Student: The target is an NYN domain-containing protein from uncultured Fretibacterium sp.

Target sequence: MAEKAAVFIDGGYLNKINTEKFKLDYQKLVSRLLGSSMELWRAYYYNCLPYKSSDPSEDDKERFNNAQRFYDCLKKFPRMSVRLGKLKYRGEDKNNKPIFEQKQVDLMLGLDIASVCLSGRVETVILLSGDGDMLPAVKTAKDENIIVRLAHGASDTYDQALWDEADERIALNEVFFQECLLR

Starting nanobody, numbered sequentially like the target: QVQLQESGGGLVQAGGSLRLSCAASGRTSSIYAMGWFRQAPGKEREFVAAVIVSTGATYNADSVKGRFTISRDNAKNTVSLQMNSLKPEDTAVYYCAALVEDTTTNTYDEYWGQGTQVTVSS

A model of the two together, with the target as the first chain:
Amino acid sequence: MAEKAAVFIDGGYLNKINTEKFKLDYQKLVSRLLGSSMELWRAYYYNCLPYKSSDPSEDDKERFNNAQRFYDCLKKFPRMSVRLGKLKYRGEDKNNKPIFEQKQVDLMLGLDIASVCLSGRVETVILLSGDGDMLPAVKTAKDENIIVRLAHGASDTYDQALWDEADERIALNEVFFQECLLR
Amino acid sequence: QVQLQESGGGLVQAGGSLRLSCAASGRTSSIYAMGWFRQAPGKEREFVAAVIVSTGATYNADSVKGRFTISRDNAKNTVSLQMNSLKPEDTAVYYCAALVEDTTTNTYDEYWGQGTQVTVSS
């Protein structure tokens, strides 16, 4: 039987490294992350809904609705789980723009990795993230003898300690994204 | 809505132990995970440890791995943090947190306790 992998996608990080704003087919993305030798057990996609104030502009309403529609579509893909956090208001920056925190996403991601590793259902965890706060999740997987494959963007987008701790690495460059186009 | 109440903080000498508890009340059936964060003076709040309620899987920050153990107590609605080999740098306000699924919006929201002070003297 082919080895099984779970895929964990930090949607915010993916958006950050997709600098050309390619419209991605998420089934192709997951397939490319897996490679030819592994089967998908489950993919998890993590993000937040955009903030919507008590008096949103028409642009804010449209942005929120577009995000909701996109996440609803993702939920329909086979073996795809979508977990959405809620942005938390944390004050304003020097330009009086709201500052938001989304630590729920990192926590849910780390907890789900630990849970999947405990389940004994996979041999590999594929993590699409650059955040050094994910280092404990990588170490947790390795403690359970699970191979960690890190999917990452350019070197200025990811934490070096995270990169060093992973067992395998995939660079998500323009060529990679062009093979995952929605068309 | 969920309410969280911490207990068990206090003053302890380095090398000592403390056990924190957090009791959840209200709509506790929707709790996905419970855990602990801490905030030292002049620092940002940082993650300490958490447990998924349904599976019992735990997740710990590197800085406390091997020294702190999170567990669920007798009631489903209570989590504890056993803190051993305490160091002065563990001094902080410790906050209980819960991640709660809101099925009407399909989002997860966080709830916080008031915090309990832990002070580790040298």
């Amino acid at each position: 039987m082919a080895e099984k992998a779970a895929v964990f996608i930090d949607g915010g990080y993916l958006n950050k490294i997709n600098t050309e704003k390619f419209k991605l087919d998420y089934q192709k993305l997951v397939s490319r992350l897996l490679g030819s030798s592994m089967e998908l057990w489950r993919a998890y996609y993590y993000n937040c809904l955009p903030y919507k104030s008590s008096d949103p502009s028409e642009d804010d309403k449209e942005r929120f609705n577009n995000a909701q529609r996109f996440y609803d579509c993702l939920k329909k893909f086979p073996r795809m789980s979508v977990r959405l956090g809620k942005l938390k208001y944390r004050g304003e920056d020097k330009n009086n723009k709201p500052i938001f925190e989304q630590k729920q996403v990192d926590l849910m991601l780390g907890l789900d990795i630990a849970s999947v590793c405990l389940s004994g259902r996979v041999e590999t965890v594929i993590l699409l993230s650059g955040d050094g706060d994910m280092l404990p999740a990588v170490k947790t997987a390795k403690d359970e003898n699970i191979i960690v494959r890190l999917a990452h963007g350019a070197s200025d987008t990811y934490d070096q300690a995270l990169w060093d701790e992973a067992d395998e690495r995939i660079a998500l460059n323009e060529v990679f994204f062009q093979e995952c186009l929605l068309r | 809505q969920v309410q969280l109440q911490e207990s068990g903080g206090g003053l302890v000498q380095a090398g000592g132990s403390l056990r924190l508890s957090c009791a959840a009340s209200g709509r506790t059936s929707s709790i996905y995970a419970m855990g602990w964060f801490r905030q030292a003076p002049g620092k940002e709040r940082e993650f300490v440890a958490a447990v998924i309620v349904s599976t019992g899987a735990t997740y710990n920050a590197d800085s406390v791995k091997g020294r702190f153990t999170i567990s669920r107590d007798n009631a489903k609605n209570t989590v504890s943090l056993q803190m051993n080999s305490l160091k002065p740098e563990d001094t902080a306000v410790y906050y209980c947190a819960a991640l709660v699924e809101d099925t009407t919006t399909n989002t997860y929201d966080e709830y916080w306790g008031q915090g309990t002070q832990v002070t580790v003297s040298s």

Tutor: The structures are models, so every effect on binding is a prediction rather than a measurement.

Student: The first mutant is Y32N+N106I. The nanobody's Y32, in CDR1, hydrogen-bonds to target D112, while its N106, in CDR3, grazes target K75 and L84. What happens?

Tutor: Predicted binding is greatly reduced, and no reliable pose emerges. Shortening residue 32 may cost the bond to D112, but either substitution could be responsible. The starting design remains the template, our best so far.

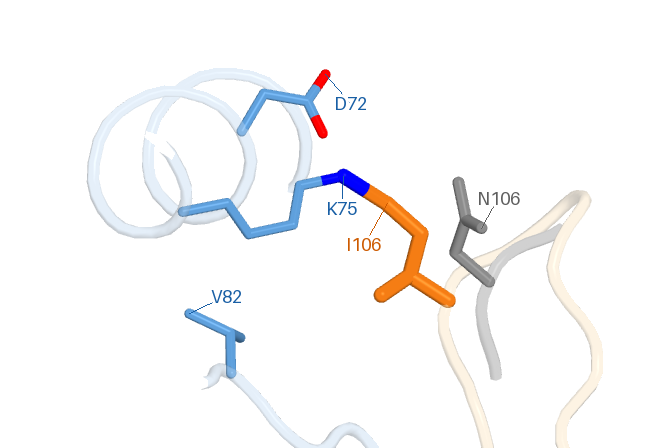
N106I near target D72, K75 and V82, with the old side chain gray, the new one orange and target residues blue. Each close-up shows one of several predicted models, with close polar atoms joined by dashes; the text counts only contacts that most of the models share.

Student: What about A50V+N106Y? A50, in CDR2, rests against target L111, and N106 again lies by K75 and L84.

Tutor: This pair is predicted to be very harmful. With no trustworthy pose, crowding by either larger side chain is only a guess.

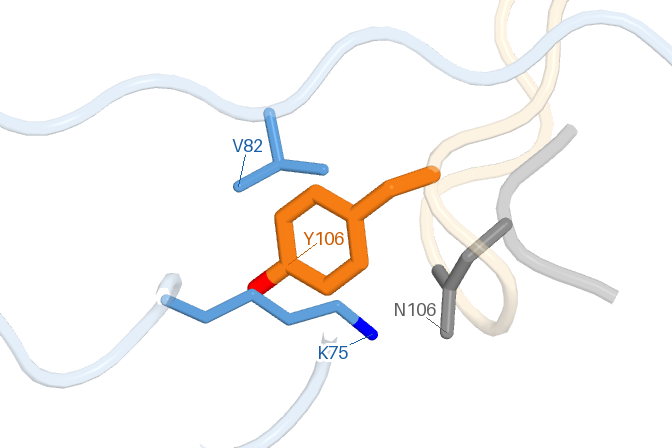
N106Y with target K75 and V82.

Student: And T55V+T103S? T55, in CDR2, brushes target S115 and L118; T103, in CDR3, has no lasting contact.

Tutor: Predicted binding is essentially unchanged, so the template stays. V55 just reaches S115 and S103 remains free of the target, suggesting both positions are peripheral.

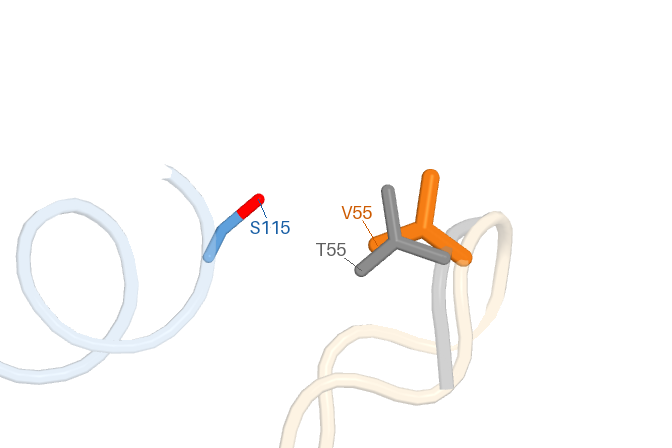
T55V with target S115.

Student: Next is I52L+Y108W. I52, in CDR2, packs against target L111. Y108, in CDR3, hydrogen-bonds to target R83, packs against R83 and M108, and pairs its backbone with L84 and K86.

Tutor: Predicted binding is reduced. L52 only skims L111 and S115. W108 keeps the backbone pairing and adds packing on L84, but loses the R83 hydrogen bond. That loss, or leucine's different branching, may explain the decline.

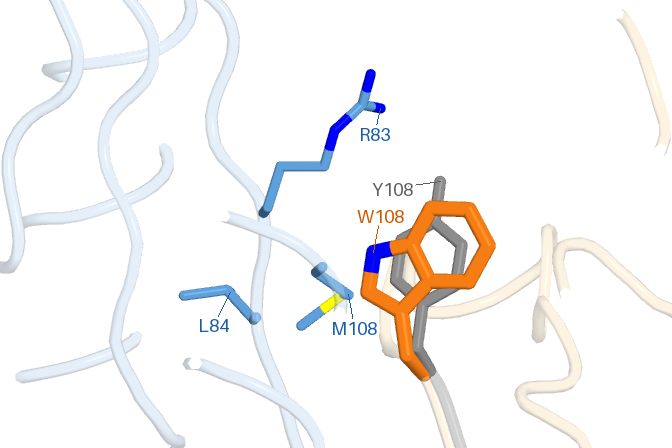
Y108W with target R83, L84 and M108.

Student: How does A57V+N106D fare? A57, in CDR2, sits against target S115, and N106 has its faint contact with K75 and L84.

Tutor: It improves predicted binding and becomes the template. V57 spreads across A114, S115 and L118, while D106 forms a salt bridge with K75. Valine plausibly covers a mostly nonpolar helical patch, and aspartate adds a complementary charge without added bulk, though their shares can't be separated. Elsewhere, the nanobody's W112 gains packing on target K103, and its E110 bonds to the backbone of target Q104 while nearing the like-charged target E101.

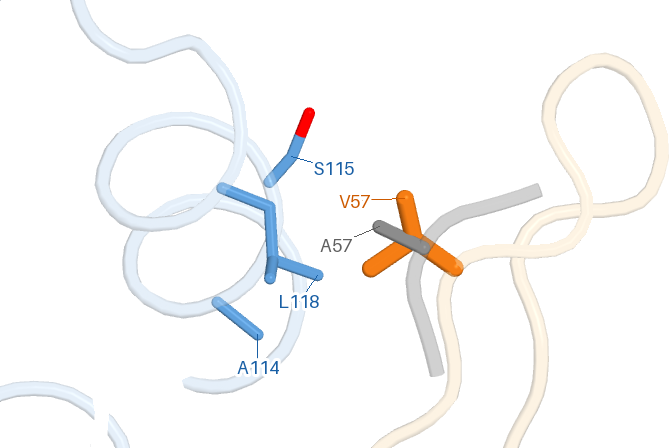
A57V with target A114, S115 and L118.

Student: On that template, consider V57H+Y59V. V57 covers target A114, S115 and L118; Y59, also in CDR2, lies against G110, L111, A114, P136 and A137.

Tutor: Predicted binding falls sharply. H57 hydrogen-bonds to S115 and keeps L118, but V59 hardly reaches A114 and T140. Valine is probably too short to replace a ring spanning two target helices.

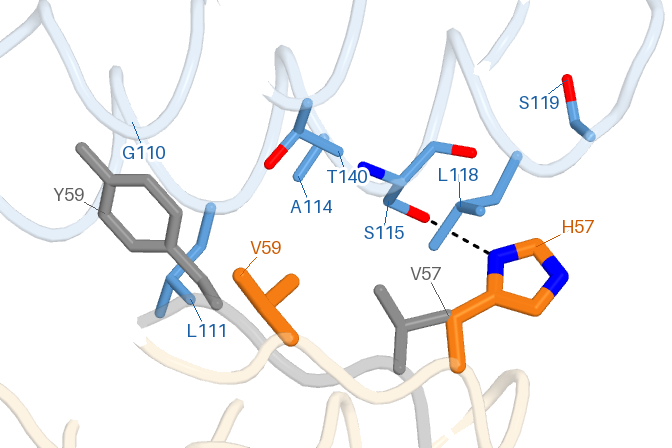
V57H+Y59V with target G110, L111, A114, S115, L118, S119 and T140.

Student: What of Y59F+L99F? Y59 has those same partners, and L99, in CDR3, packs against target Q104, L107 and M108.

Tutor: Together they are predicted to be very harmful. F59 loses A114 and F99 loses M108, while the nanobody's E110 gives up its bond to Q104. The missing hydroxyl may matter, or the bulkier residue 99 may shift the fit.

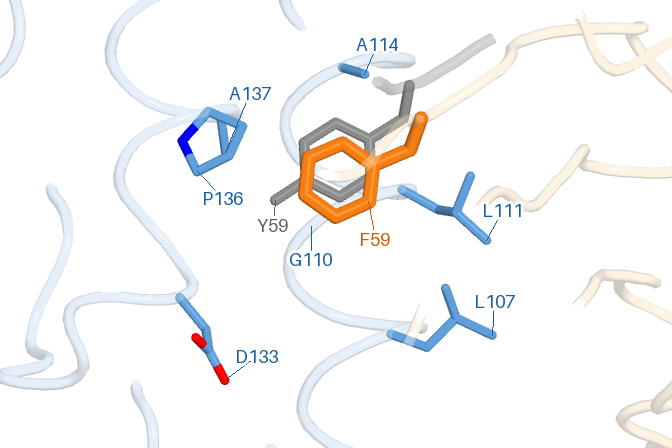
Y59F with target L107, G110, L111, A114, D133, P136 and A137.

Student: Then A33G+D102E. A33, in CDR1, lightly touches target L111, and D102, in CDR3, makes a salt bridge with target K86.

Tutor: They are predicted to be harmless but bring no gain, so neither is kept. G33 still grazes L111, while E102 has no persistent partner. That salt bridge appears dispensable.

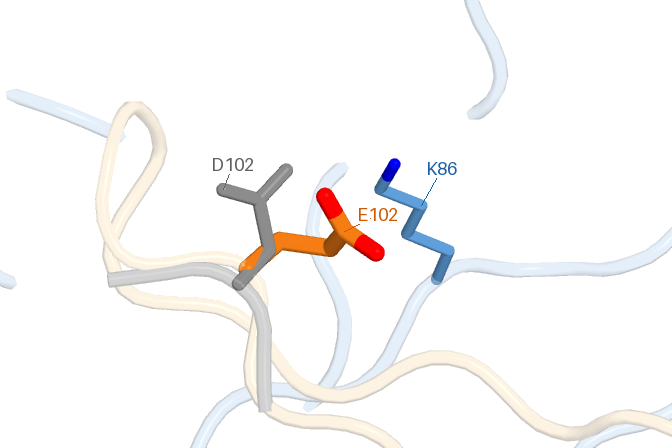
D102E with target K86.

Student: How about I52S+V57S? I52 leans on target L111, and V57 on A114, S115 and L118.

Tutor: A large reduction in binding is predicted. S52 scarcely meets L111 and S115, and S57 retains only S115. Both S57 and the nanobody's T55 now hydrogen-bond to S115, but these bonds apparently can't replace the nonpolar packing.

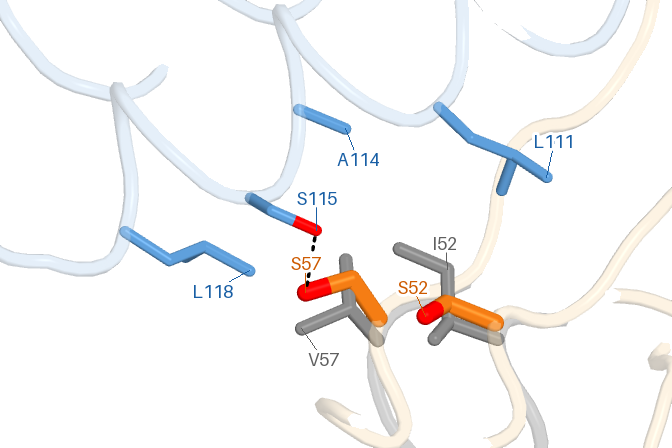
I52S+V57S with target L111, A114, S115 and L118.

Student: And Y59N+D106W? Y59 spans the target helices around L111 and P136, and D106 pairs with target K75.

Tutor: Predicted binding is reduced. N59 only brushes most of tyrosine's former partners, and W106 makes glancing contact with K75 and L84. Lost packing and the lost salt bridge could both contribute.

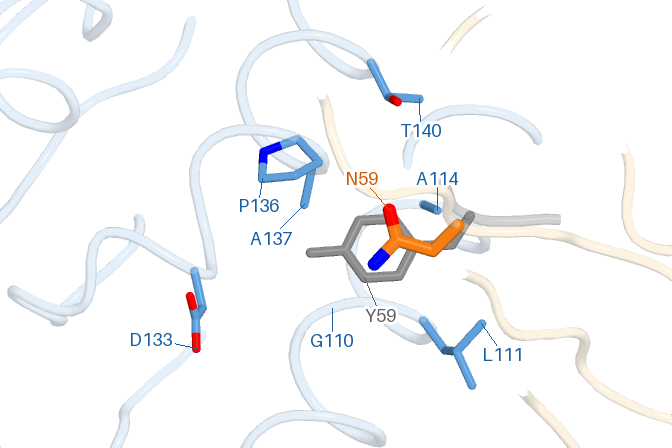
Y59N with target G110, L111, A114, D133, P136, A137 and T140.

Student: Now Y32L+D109S. Y32 bonds to target D112; D109, in CDR3, packs against target K86 and forms a salt bridge with K88.

Tutor: Predicted binding drops steeply, leaving no dependable pose. Leucine can't hydrogen-bond through its side chain and serine has no charge, so two polar anchors may be going at once.

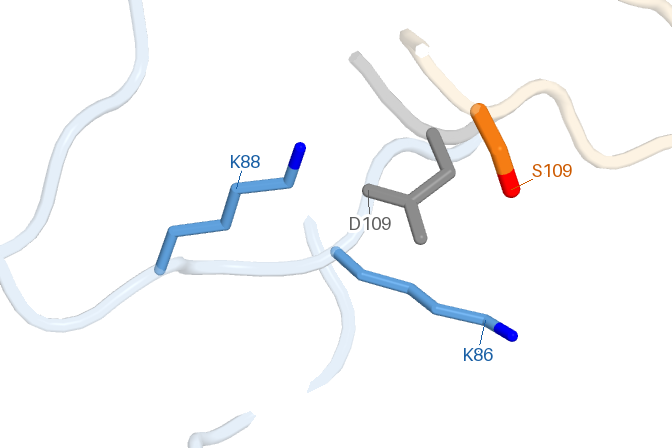
D109S with target K86 and K88.

Student: What does L99F+T105A do? L99 sits against target Q104, L107 and M108, while T105, in CDR3, grazes K86.

Tutor: It is predicted to be very harmful. F99 keeps all three partners and A105 has no stable contact, which explains little. However, the nanobody's Y108 loses its backbone bond to K86, and D109 its packing there. Both mutants containing L99F fare badly, so the ring may displace CDR3, though it never appears alone.

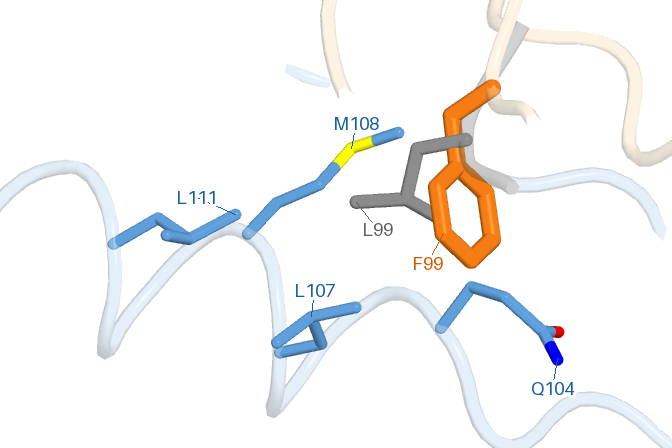
L99F with target Q104, L107, M108 and L111.

Student: What about Y32K+D102G? Y32 hydrogen-bonds to target D112, and D102 pairs with target K86.

Tutor: Predicted binding is greatly reduced, and the nanobody adopts a different pose. K32 lies against L111 rather than pairing with D112, and G102 has no steady partner. Since the K86 bridge seemed expendable earlier, suspicion falls on losing tyrosine, although glycine could also loosen the loop.

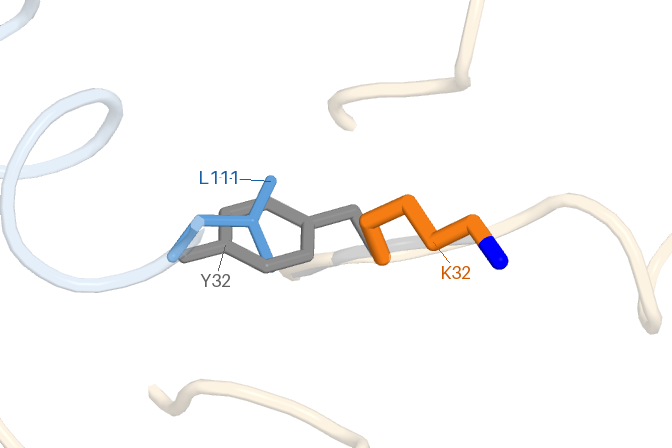
Y32K with target L111, the old binder laid onto the new pose.

Student: Take E101Y+E110M, both in CDR3. The nanobody's E101 has no stable contact. Its E110 packs against target Q102, K103 and Q104, bonds to the backbones of the last two, makes a backbone hydrogen bond to K88, and sits near the target's own E101.

Tutor: The pair is predicted to be helpful and becomes the template. M110 keeps the K88 bond and packs against K103, Q104 and L107. It likely relieves repulsion from target E101 while adding nonpolar contact. Y101 has no steady partner, but an indirect contribution remains possible. The nanobody's F37 and R45 also engage target K103, and Y32 gains a bond to R83, while D102 loses its bridge to K86.

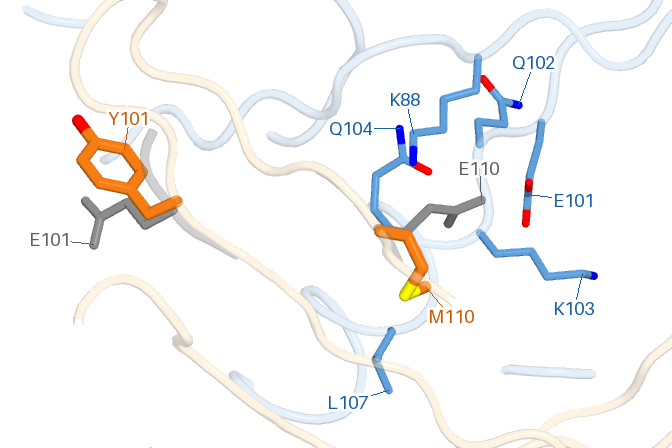
E101Y+E110M with target K88, E101, Q102, K103, Q104 and L107.

Student: And V57N+D106I? V57 still covers target A114, S115 and L118, and D106 still pairs with K75.

Tutor: Predicted binding is reduced, so the template stands. N57 hydrogen-bonds to S115 and keeps L118 but loses A114, while I106 only skims K75 and L84. Giving up both nonpolar coverage and a charge pair probably accounts for it.

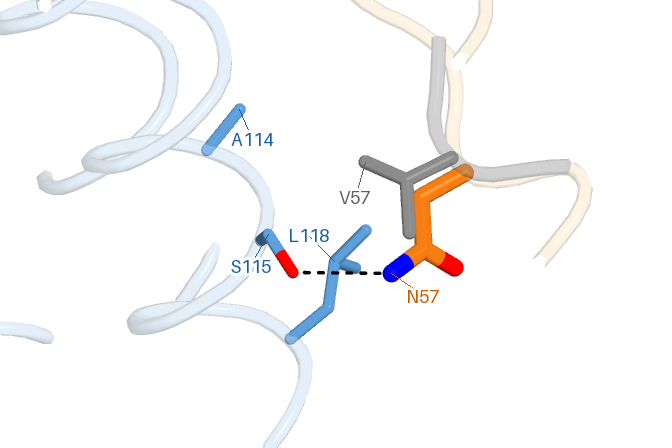
V57N with target A114, S115 and L118.

Student: Which design is best overall?

Tutor: The one carrying A57V+N106D and E101Y+E110M. Its predicted binding is greatly improved over the start, and its interface is modeled with confidence.

Final sequence: QVQLQESGGGLVQAGGSLRLSCAASGRTSSIYAMGWFRQAPGKEREFVAAVIVSTGVTYNADSVKGRFTISRDNAKNTVSLQMNSLKPEDTAVYYCAALVYDTTTDTYDMYWGQGTQVTVSS

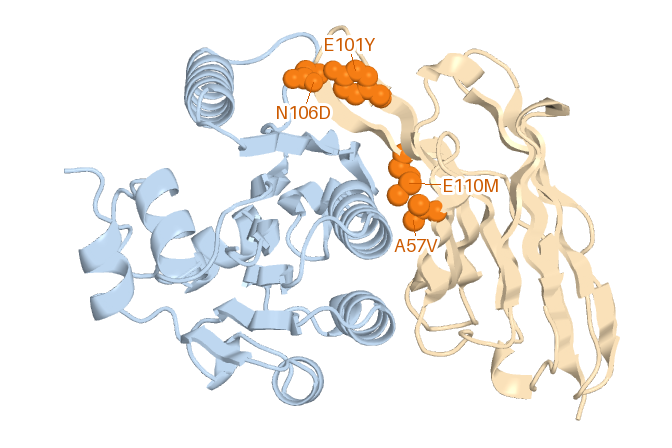
The final complex, with the target pale blue, the binder pale orange and side chains that differ from the start as orange spheres.

Student: So what does this target want from a binder?

Tutor: The predictions favor closely fitted nonpolar side chains along the target helix bearing L107 and L111. The nanobody's F37, F47, L99 and M110 gather around L107, and A50 and I52 meet L111. V57 covers the patch from A114 to L118, and the Y59 ring reaches across to P136 and A137.

Around that core, they favor complementary polar groups: Y32 bonding to target R83 and D112, Y108 pairing its backbone with L84 and K86, and acidic D106, D109 and D62 facing target K75, K88 and K139. The nanobody's K65 likewise meets target D143. Nanobody positions 33, 55, 102 and 103 seem to tolerate modest changes.

Because substitutions come in pairs, individual lessons remain inferences. Still, the predictions argue against replacing Y32 or Y59, enlarging L99, making 52 or 57 polar, putting a bulky hydrophobe at 106, or leaving a negative charge at 110 beside target E101.